# Side-chain swaps in a nanobody modelled against a DinB family protein

Target, a DinB family protein from a Saprospiraceae bacterium: MHEKDQIIALLKNTVDGSPWYGKSISNTLRDVPIGKALLRLGGSYNIVELVHHMLAWRRYGIRILETGQHEEVPEHINFPTIEVMMMEEWDELILAFKETQEKLIETIEKNQRDLNASPDNKPYTYSQILRGVIHHDIYHTGQINLLTKFL

Starting nanobody (VHH): QVQLVESGGGLVQAGGSLRLSCAASRRIDSYLPVAWFRQAPGKEREFVAKIGVSGSSTTYGDSVKGRFTISRDKGKNTVYLQMDSLKPEDTAVYYCAASELVYPLEYPEDYDYWGQGTQVTVSS

A model of the two together, with the target as the first chain:
């Protein structure tokens, strides 16, 4: 099995499958209404902010694979402060996240870059970046699931 | 970096129609909210319309409601502004812009990427 096929299988399982370690991202988000998504546990990020943060880094993965160039993720995109959001805007955010899954898989499928090469003189490979996106998604999905238990 | 390119501007008589296009250089850009702004000589940049990621969430400035329609074609990474019943007051440079925020407001400061603009001139 090619490495890109392994990465795609992990992306599919993490987002829409039945991962052995917990809920998929889609199942996690389906159970969260906007009223809960805006609440905070102490000084935490809320769920809306975490989803936007995950989206930003998935977009980073797409862009760096497409261009080979590192682009900074600006702070207002990386860690936005979101205190107010309408239900329709929450639905749009979830849709944007779901559509990055489709785009990321297509970008990996069409990719002609050597995944063991490094972008833009960085000390990490495309493989490490893409697997890092998966790890990052799992990390924050765990935070979201914990928040939903206490909120 | 995302590049946006406007097209479809030109000279048209009052009462006529034009369709502007905003094409994005990368596929991910079809999943960003997009807005049109315009700037007439001697005036501040004015919000015209915005469209959300899904294409179903649209907002219009008061001066263009009922005459302009924003839409998107995700297959072509393109957002359109259909301008009907054009008036001389619609004469301006029209800019498209995209935002990394999912629900940017109607102010230029919420948009991260900008096109170079296309001139629309409506003669009486």
């Amino acid at each position: 099995m090619h490495e890109k096929d392994q990465i795609i299988a992990l992306l599919k399982n993490t987002v829409d499958g039945s991962p052995w370690y917990g809920k998929s991202i889609s199942n996690t988000l389906r159970d969260v209404p906007i009223g809960k998504a805006l609440l905070r546990l102490g000084g935490s990020y809320n769920i809306v902010e975490l989803v936007h943060h995950m989206l930003a880094w998935r977009r980073y993965g797409i862009r760096i694979l497409e261009t080979g160039q590192h682009e900074e993720v600006p702070e207002h995109i990386n860690f936005p402060t979101i205190e107010v959001m309408m239900m329709e805007e929450w639905d749009e955010l979830i849709l944007a996240f779901k559509e990055t899954q489709e785009k990321l898989i297509e970008t990996i499928e069409k990719n002609q870059r050597d995944l063991n090469a490094s972008p833009d003189n960085k000390p990490y490979t495309y493989s490490q970046i893409l697997r890092g996106v998966i790890h990052h998604d799992i990390y924050h999905t765990g935070q979201i699931n914990l928040l939903t238990k206490f909120l | 970096q995302v590049q946006l390119v406007e097209s479809g501007g030109g000279l048209v008589q009052a009462g006529g129609s034009l369709r502007l296009s905003c094409a994005a250089s990368r596929r991910i850009d079809s999943y960003l909210p997009v807005a049109w702004f315009r700037q007439a000589p001697g005036k501040e940049r004015e919000f015209v319309a915005k469209i959300g990621v899904s294409g179903s969430s649209t907002t219009y400035g008061d001066s263009v409601k009922g005459r302009f329609t924003i839409s998107r074609d995700k297959g072509k990474n393109t957002v359109y502004l259909q301008m009907d019943s054009l008036k001389p007051e619609d004469t301006a440079v029209y800019y498209c812009a995209a935002s990394e925020l999912v629900y940017p407001l109607e102010y230029p400061e919420d948009y991260d990427y900008w096109g170079q603009g296309t001139q629309v001139t409506v003669s009486s």

The site considered is a largely helical surface of the target, including H52, R59–E66, H76, I77 and E88–K103, bordered by loop residues such as E71 and P80–M85. Numbering is sequential along each chain and follows no antibody scheme.

Structures and outcomes alike are computed, not measured, with each effect inferred by comparing predicted interfaces. The parent in each trial is the best design up to that point, and swaps always refer to the binder.

## Trial 1: L32W/E100Y/V102L

L32W/E100Y/V102L is predicted to bind worse than the starting design. The swaps enlarge side chains in CDR1 and CDR3 and remove a negative charge. Neither design is placed reliably on the target, so contacts cannot explain the loss.

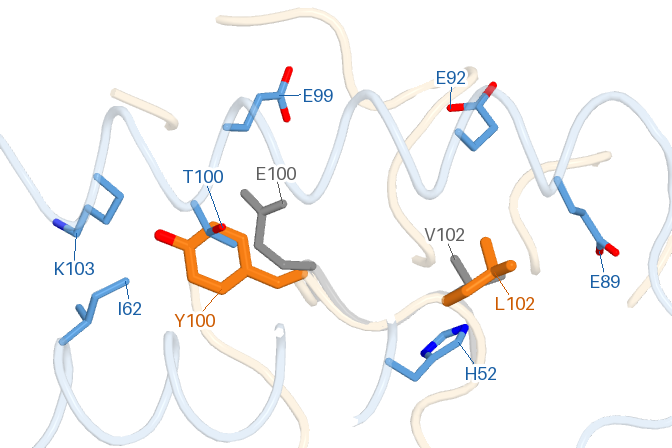
E100Y/V102L near target H52, E89 and E92, with the parent overlaid on the new pose (old side chains gray, new orange, target residues blue). Here and below, any dashes link polar atoms that lie close in one sampled model; the text follows the consensus of the predictions, so the two can differ.

## Trial 2: Y113E

Y113E leaves predicted binding essentially unchanged. An acid replaces an aromatic ring in CDR3, but the binder's placement stays uncertain, and the parent is retained.

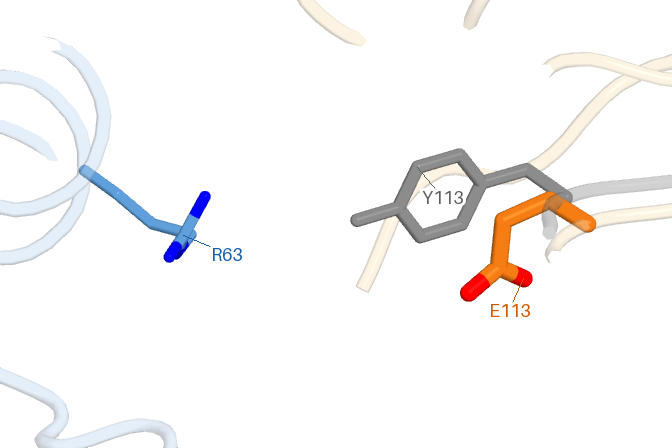
Y113E with target R63.

## Trial 3: L32T/E100I

The calculation disfavors L32T/E100I. CDR1 gains a small polar residue and CDR3 trades its glutamate for a hydrophobic one, again without a dependable pose to interpret.

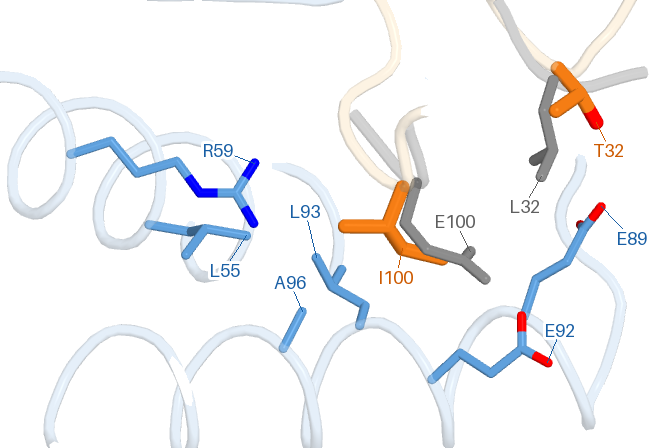
L32T/E100I near target R59, E92 and L93, with the parent overlaid on the new pose.

## Trial 4: L32T/Y103D

Pairing L32T with Y103D, which puts a short acid in CDR3, also gives worse predicted binding. The pose remains unresolved, and the starting design stays the parent.

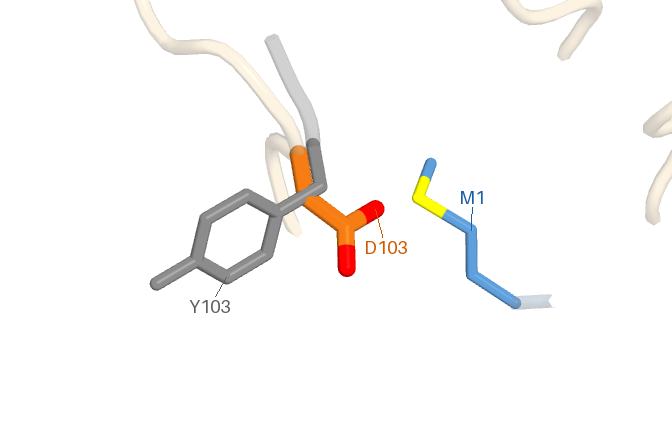
Y103D and target M1, with the parent overlaid on the new pose.

## Trial 5: S56R/P104R

S56R/P104R is predicted to bind far better and becomes the parent. The binder now adopts a defined pose, in which R56 of CDR2 grazes target L95 and R104 of CDR3 makes a backbone hydrogen bond with target E89. These modest contacts hardly explain so large a gain. Added positive charge near an acidic helix, or release of the proline's backbone constraint, may contribute.

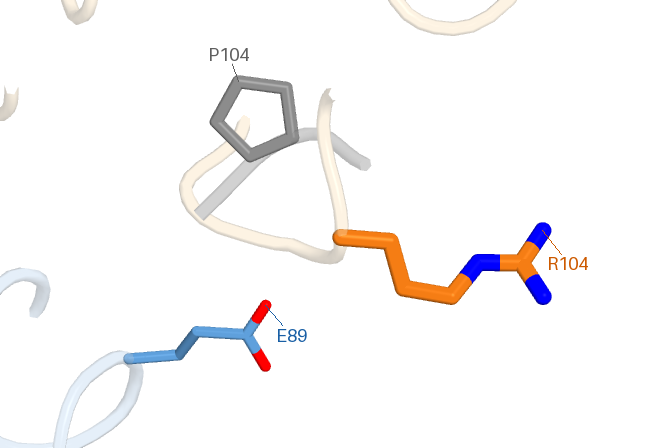
P104R and target E89, with the parent overlaid on the new pose.

## Trial 6: L32F/E100D/L101I

L32F/E100D/L101I is strongly disfavored by the calculation. F32 rests against target R59 as leucine did. Binder E100 formed salt bridges with target R59 and R63, whereas the shorter aspartate reaches only R59. I101 keeps target H52 but loses P80, and binder R26 loses its salt bridge to target E71. Conservative swaps can evidently spoil reach and shape, though their separate costs are unknown.

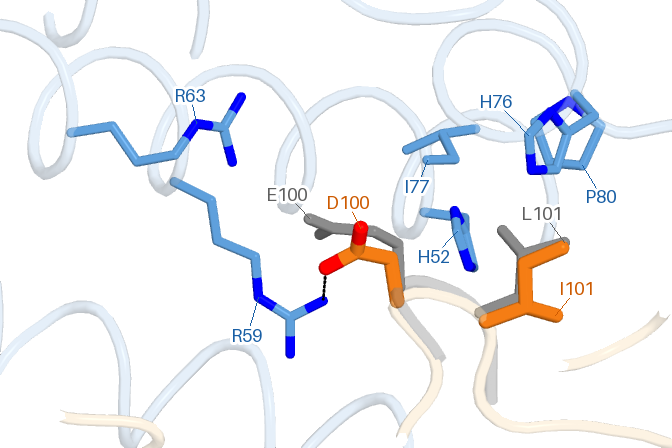
E100D/L101I with target H52, R59, R63 and P80.

## Trial 7: R26Y/I28Y/V53H

Predicted binding is far worse with R26Y/I28Y/V53H. In CDR1, Y26 gives up the salt bridge to target E71, and Y28 only skims the helix where isoleucine lay against target R59, I62 and R63. Binder E100 also loses its salt bridge to R59. In CDR2, H53 adds hydrogen bonds to target A96 and E99, but these apparently cannot offset the disruption.

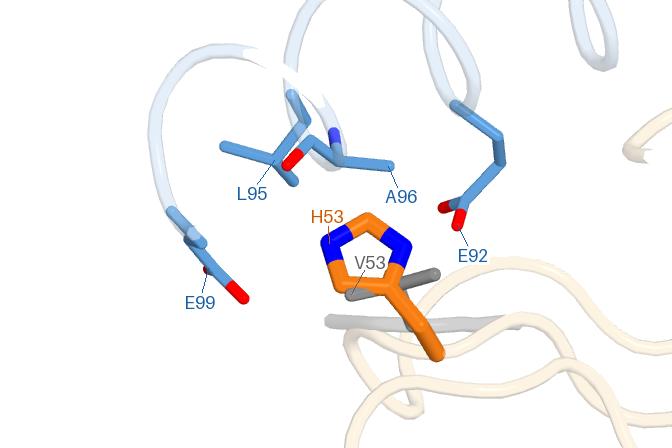
V53H with target E92, L95, A96 and E99.

## Trial 8: Y103F

Y103F is predicted to bind worse. The CDR3 tyrosine lay against target I82 and M85, and phenylalanine keeps only I82. The hydroxyl makes no identified hydrogen bond, but its removal suggests that a purely hydrophobic ring suits this spot less well.

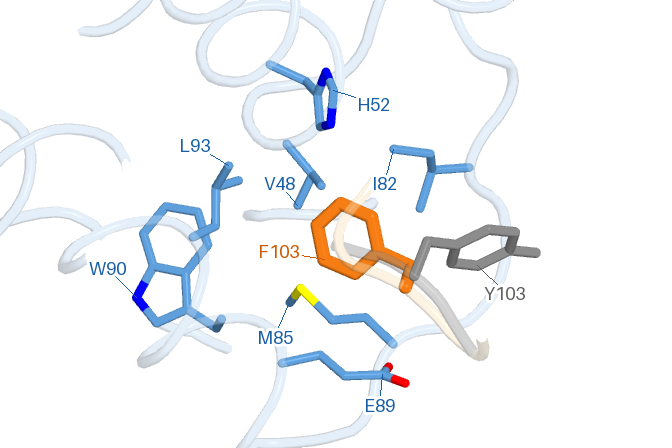
Y103F with target I82, M85 and E89.

## Trial 9: E100K

The calculation strongly disfavors E100K. Lysine preserves the backbone hydrogen bond to target R59 and the contact with target I77, but both salt bridges vanish and a positive charge now sits beside target R63. This isolated swap points to a need for negative charge here, consistent with the losses in earlier trials that removed this glutamate.

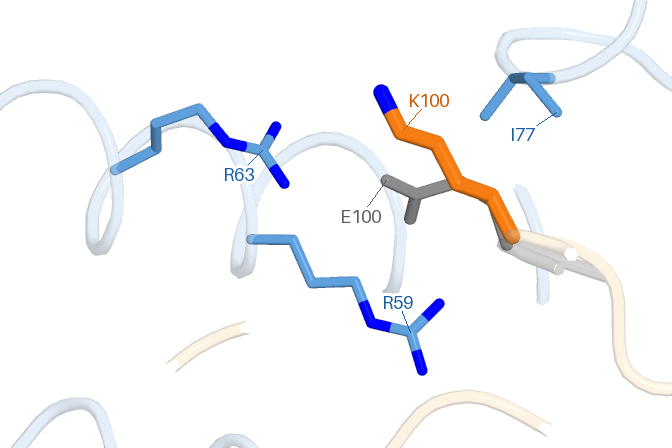
E100K with target R59, R63 and I77.

## Trial 10: S57L/V102I

S57L/V102I is favored by the calculation and carried forward. In CDR2, S57 touched only target E92, while leucine also covers E88 and E89. In CDR3, I102 keeps valine's backbone hydrogen bond to target H52 and its contacts with E92 and L93, and adds E89. Both larger side chains plausibly bury the nonpolar stems of these glutamates. The gain comes despite binder R26 losing its salt bridge to target E71.

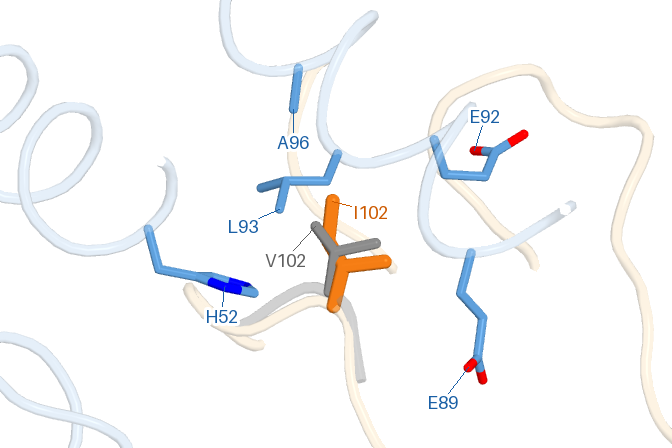
V102I with target H52, E89, E92 and L93.

## Trial 11: R26K/S54N

R26K/S54N lowers predicted affinity. R26 merely brushed target E66, and lysine makes no lasting contact. In CDR2, S54 held target E92 through both backbone and side-chain hydrogen bonds, which asparagine exchanges for a contact with target L95. That exchange is the likelier cause, although it is not tested alone.

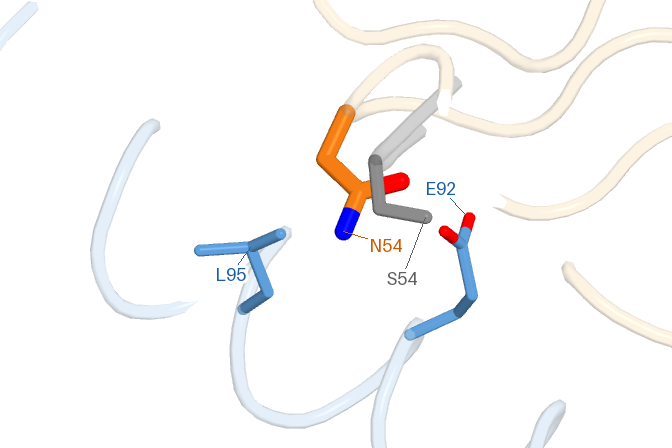
S54N with target E92 and L95.

## Trial 12: L101W

With L101W, the design is predicted to bind far worse. Leucine fitted against target H52 and P80. Tryptophan keeps H52 and reaches target H76 and I77, but loses P80, and neighboring binder I102 loses its backbone hydrogen bond to H52. The bulky ring probably pushes CDR3 out of register.

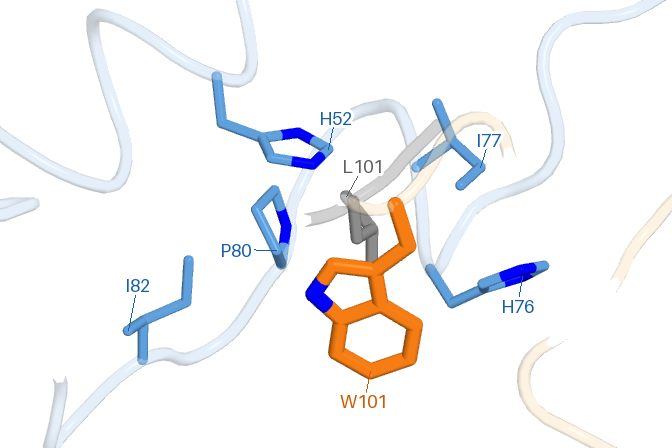
L101W with target H52, H76, I77 and P80.

## Trial 13: S30G

S30G makes no appreciable difference to the prediction, and the parent stands. This CDR1 serine only grazed target E99, so little is lost when glycine leaves that contact unmade.

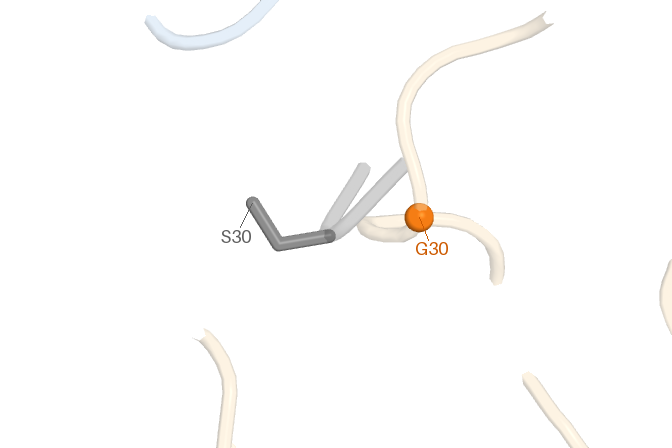
S30G with the parent overlaid on the new pose and no target residue near enough to draw.

## Trial 14: Y103R

Y103R is predicted to bind better and becomes the parent. Tyrosine, by now resting only on target I82, gives way to an arginine that lightly touches target T81, I82, M85 and E89. It forms no salt bridge, but a long, positively tipped side chain may suit these acidic surroundings, in keeping with the poorer phenylalanine and aspartate variants. Elsewhere, binder R26 regains its salt bridge to target E71 and settles against R63.

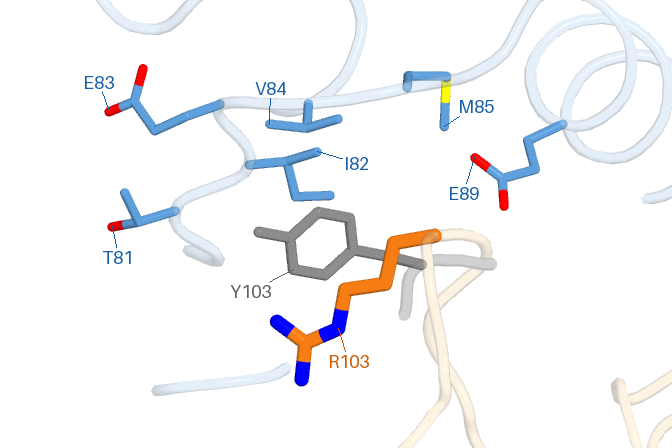
Y103R with target T81, I82, M85 and E89.

## Trial 15: R26Q/G52S/R104L

R26Q/G52S/R104L is disfavored by the calculation. Q26 removes a repulsion with target R63 but forfeits the E71 salt bridge. In CDR2, S52 adds a hydrogen bond to target E92, and L104 engages target M86 and E89 where arginine only skimmed E89. However, binder V53 loses target L95, and binder I102 shifts from target E89 to A96. Removing two positive charges may outweigh the new contacts.

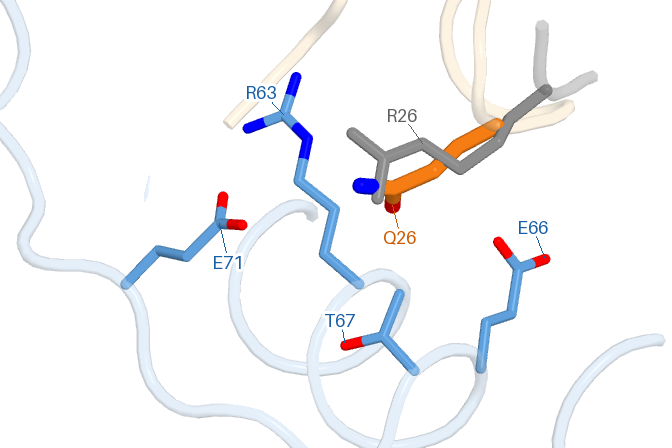
R26Q with target R63, E66, T67 and E71.

## Trial 16: D29V/S30T

D29V/S30T is predicted to bind worse. Binder D29 loses its salt bridge to target R63, and neither V29 nor T30 finds a stable contact. Binder Q1 also loses a backbone hydrogen bond to target E71. CDR1 thus appears to surrender an interaction without replacing it.

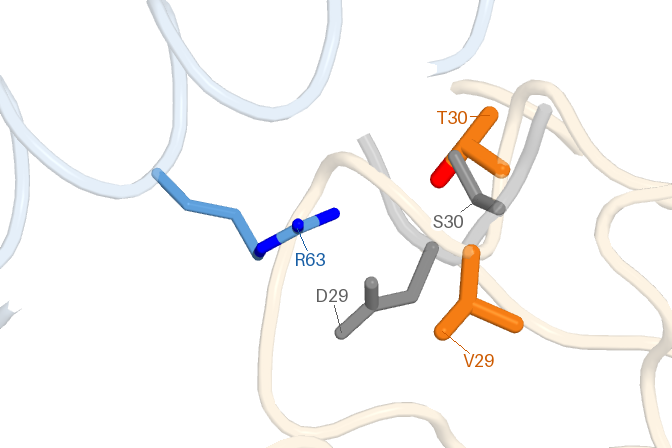
D29V/S30T with target R63.

## Trial 17: D29V/S30T/Y31P

The calculation favors D29V/S30T/Y31P, which is kept. The D29 salt bridge is again lost, but V29 now nestles against target R59, I62 and R63. T30 hydrogen-bonds to R59 and contacts target T100 and K103, while binder R27 gains a salt bridge to target E71. P31 touches target E99 just as tyrosine did.

Only Y31P separates this design from that of trial 16, so proline probably shapes CDR1 to present its neighbors to the target. Whether it would help without them is untested.

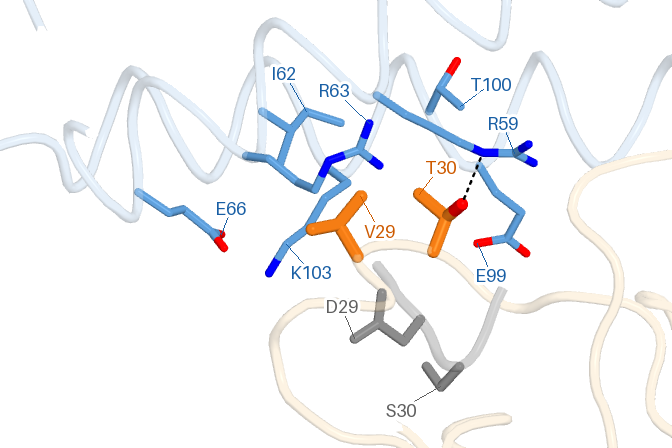
D29V/S30T with target R59, I62, R63, T100 and K103.

## The resulting design

The best design overall carries D29V/S30T/Y31P/S56R/S57L/V102I/Y103R/P104R. It has a confidently modelled interface and is predicted to bind far better than the start.

Final sequence: QVQLVESGGGLVQAGGSLRLSCAASRRIVTPLPVAWFRQAPGKEREFVAKIGVSGRLTTYGDSVKGRFTISRDKGKNTVYLQMDSLKPEDTAVYYCAASELIRRLEYPEDYDYWGQGTQVTVSS

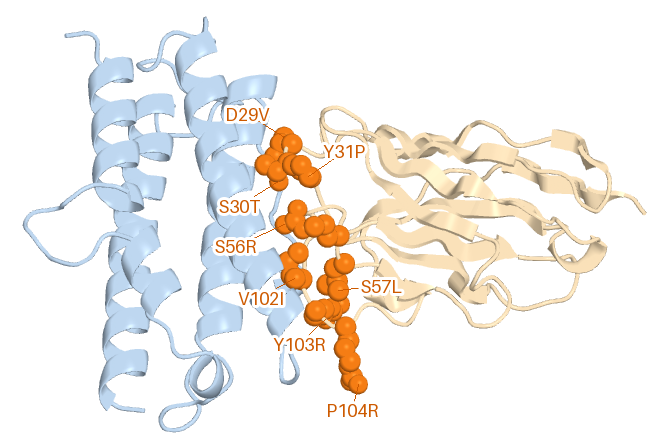
The whole final complex, with the target pale blue, the binder pale orange and side chains that differ from the start as orange spheres.

## What this target wants from a binder

In CDR3, the predictions favor a glutamate at binder position 100, long enough to bridge target R59 and R63. They favor leucine at 101 against target H52 and P80, and a branched hydrophobic residue at 102 over target L93, with its backbone bonded to H52. Binder D112 adds a hydrogen bond to target H76.

Along the target's acidic helix, the favored CDR2 holds E92 through the V53 backbone and the small hydroxyl-bearing S54, while L57 covers E88 and E92. Arginines at binder positions 56, 103 and 104 accompany predicted gains despite sparse final contacts, though only R103 is tested alone.

In CDR1, the predictions favor V29 and T30 together with P31, spanning the target from R59 and I62 to E99 and K103. Salt bridges from binder R27 to target E71, and from framework K76 to target E99, complete the interface.

The predictions argue against positive charge at binder position 100, a bulky ring at 101, phenylalanine at 103, and V29/T30 without the proline. Here, added contacts are repeatedly disfavored when they come at the expense of established salt bridges or backbone hydrogen bonds.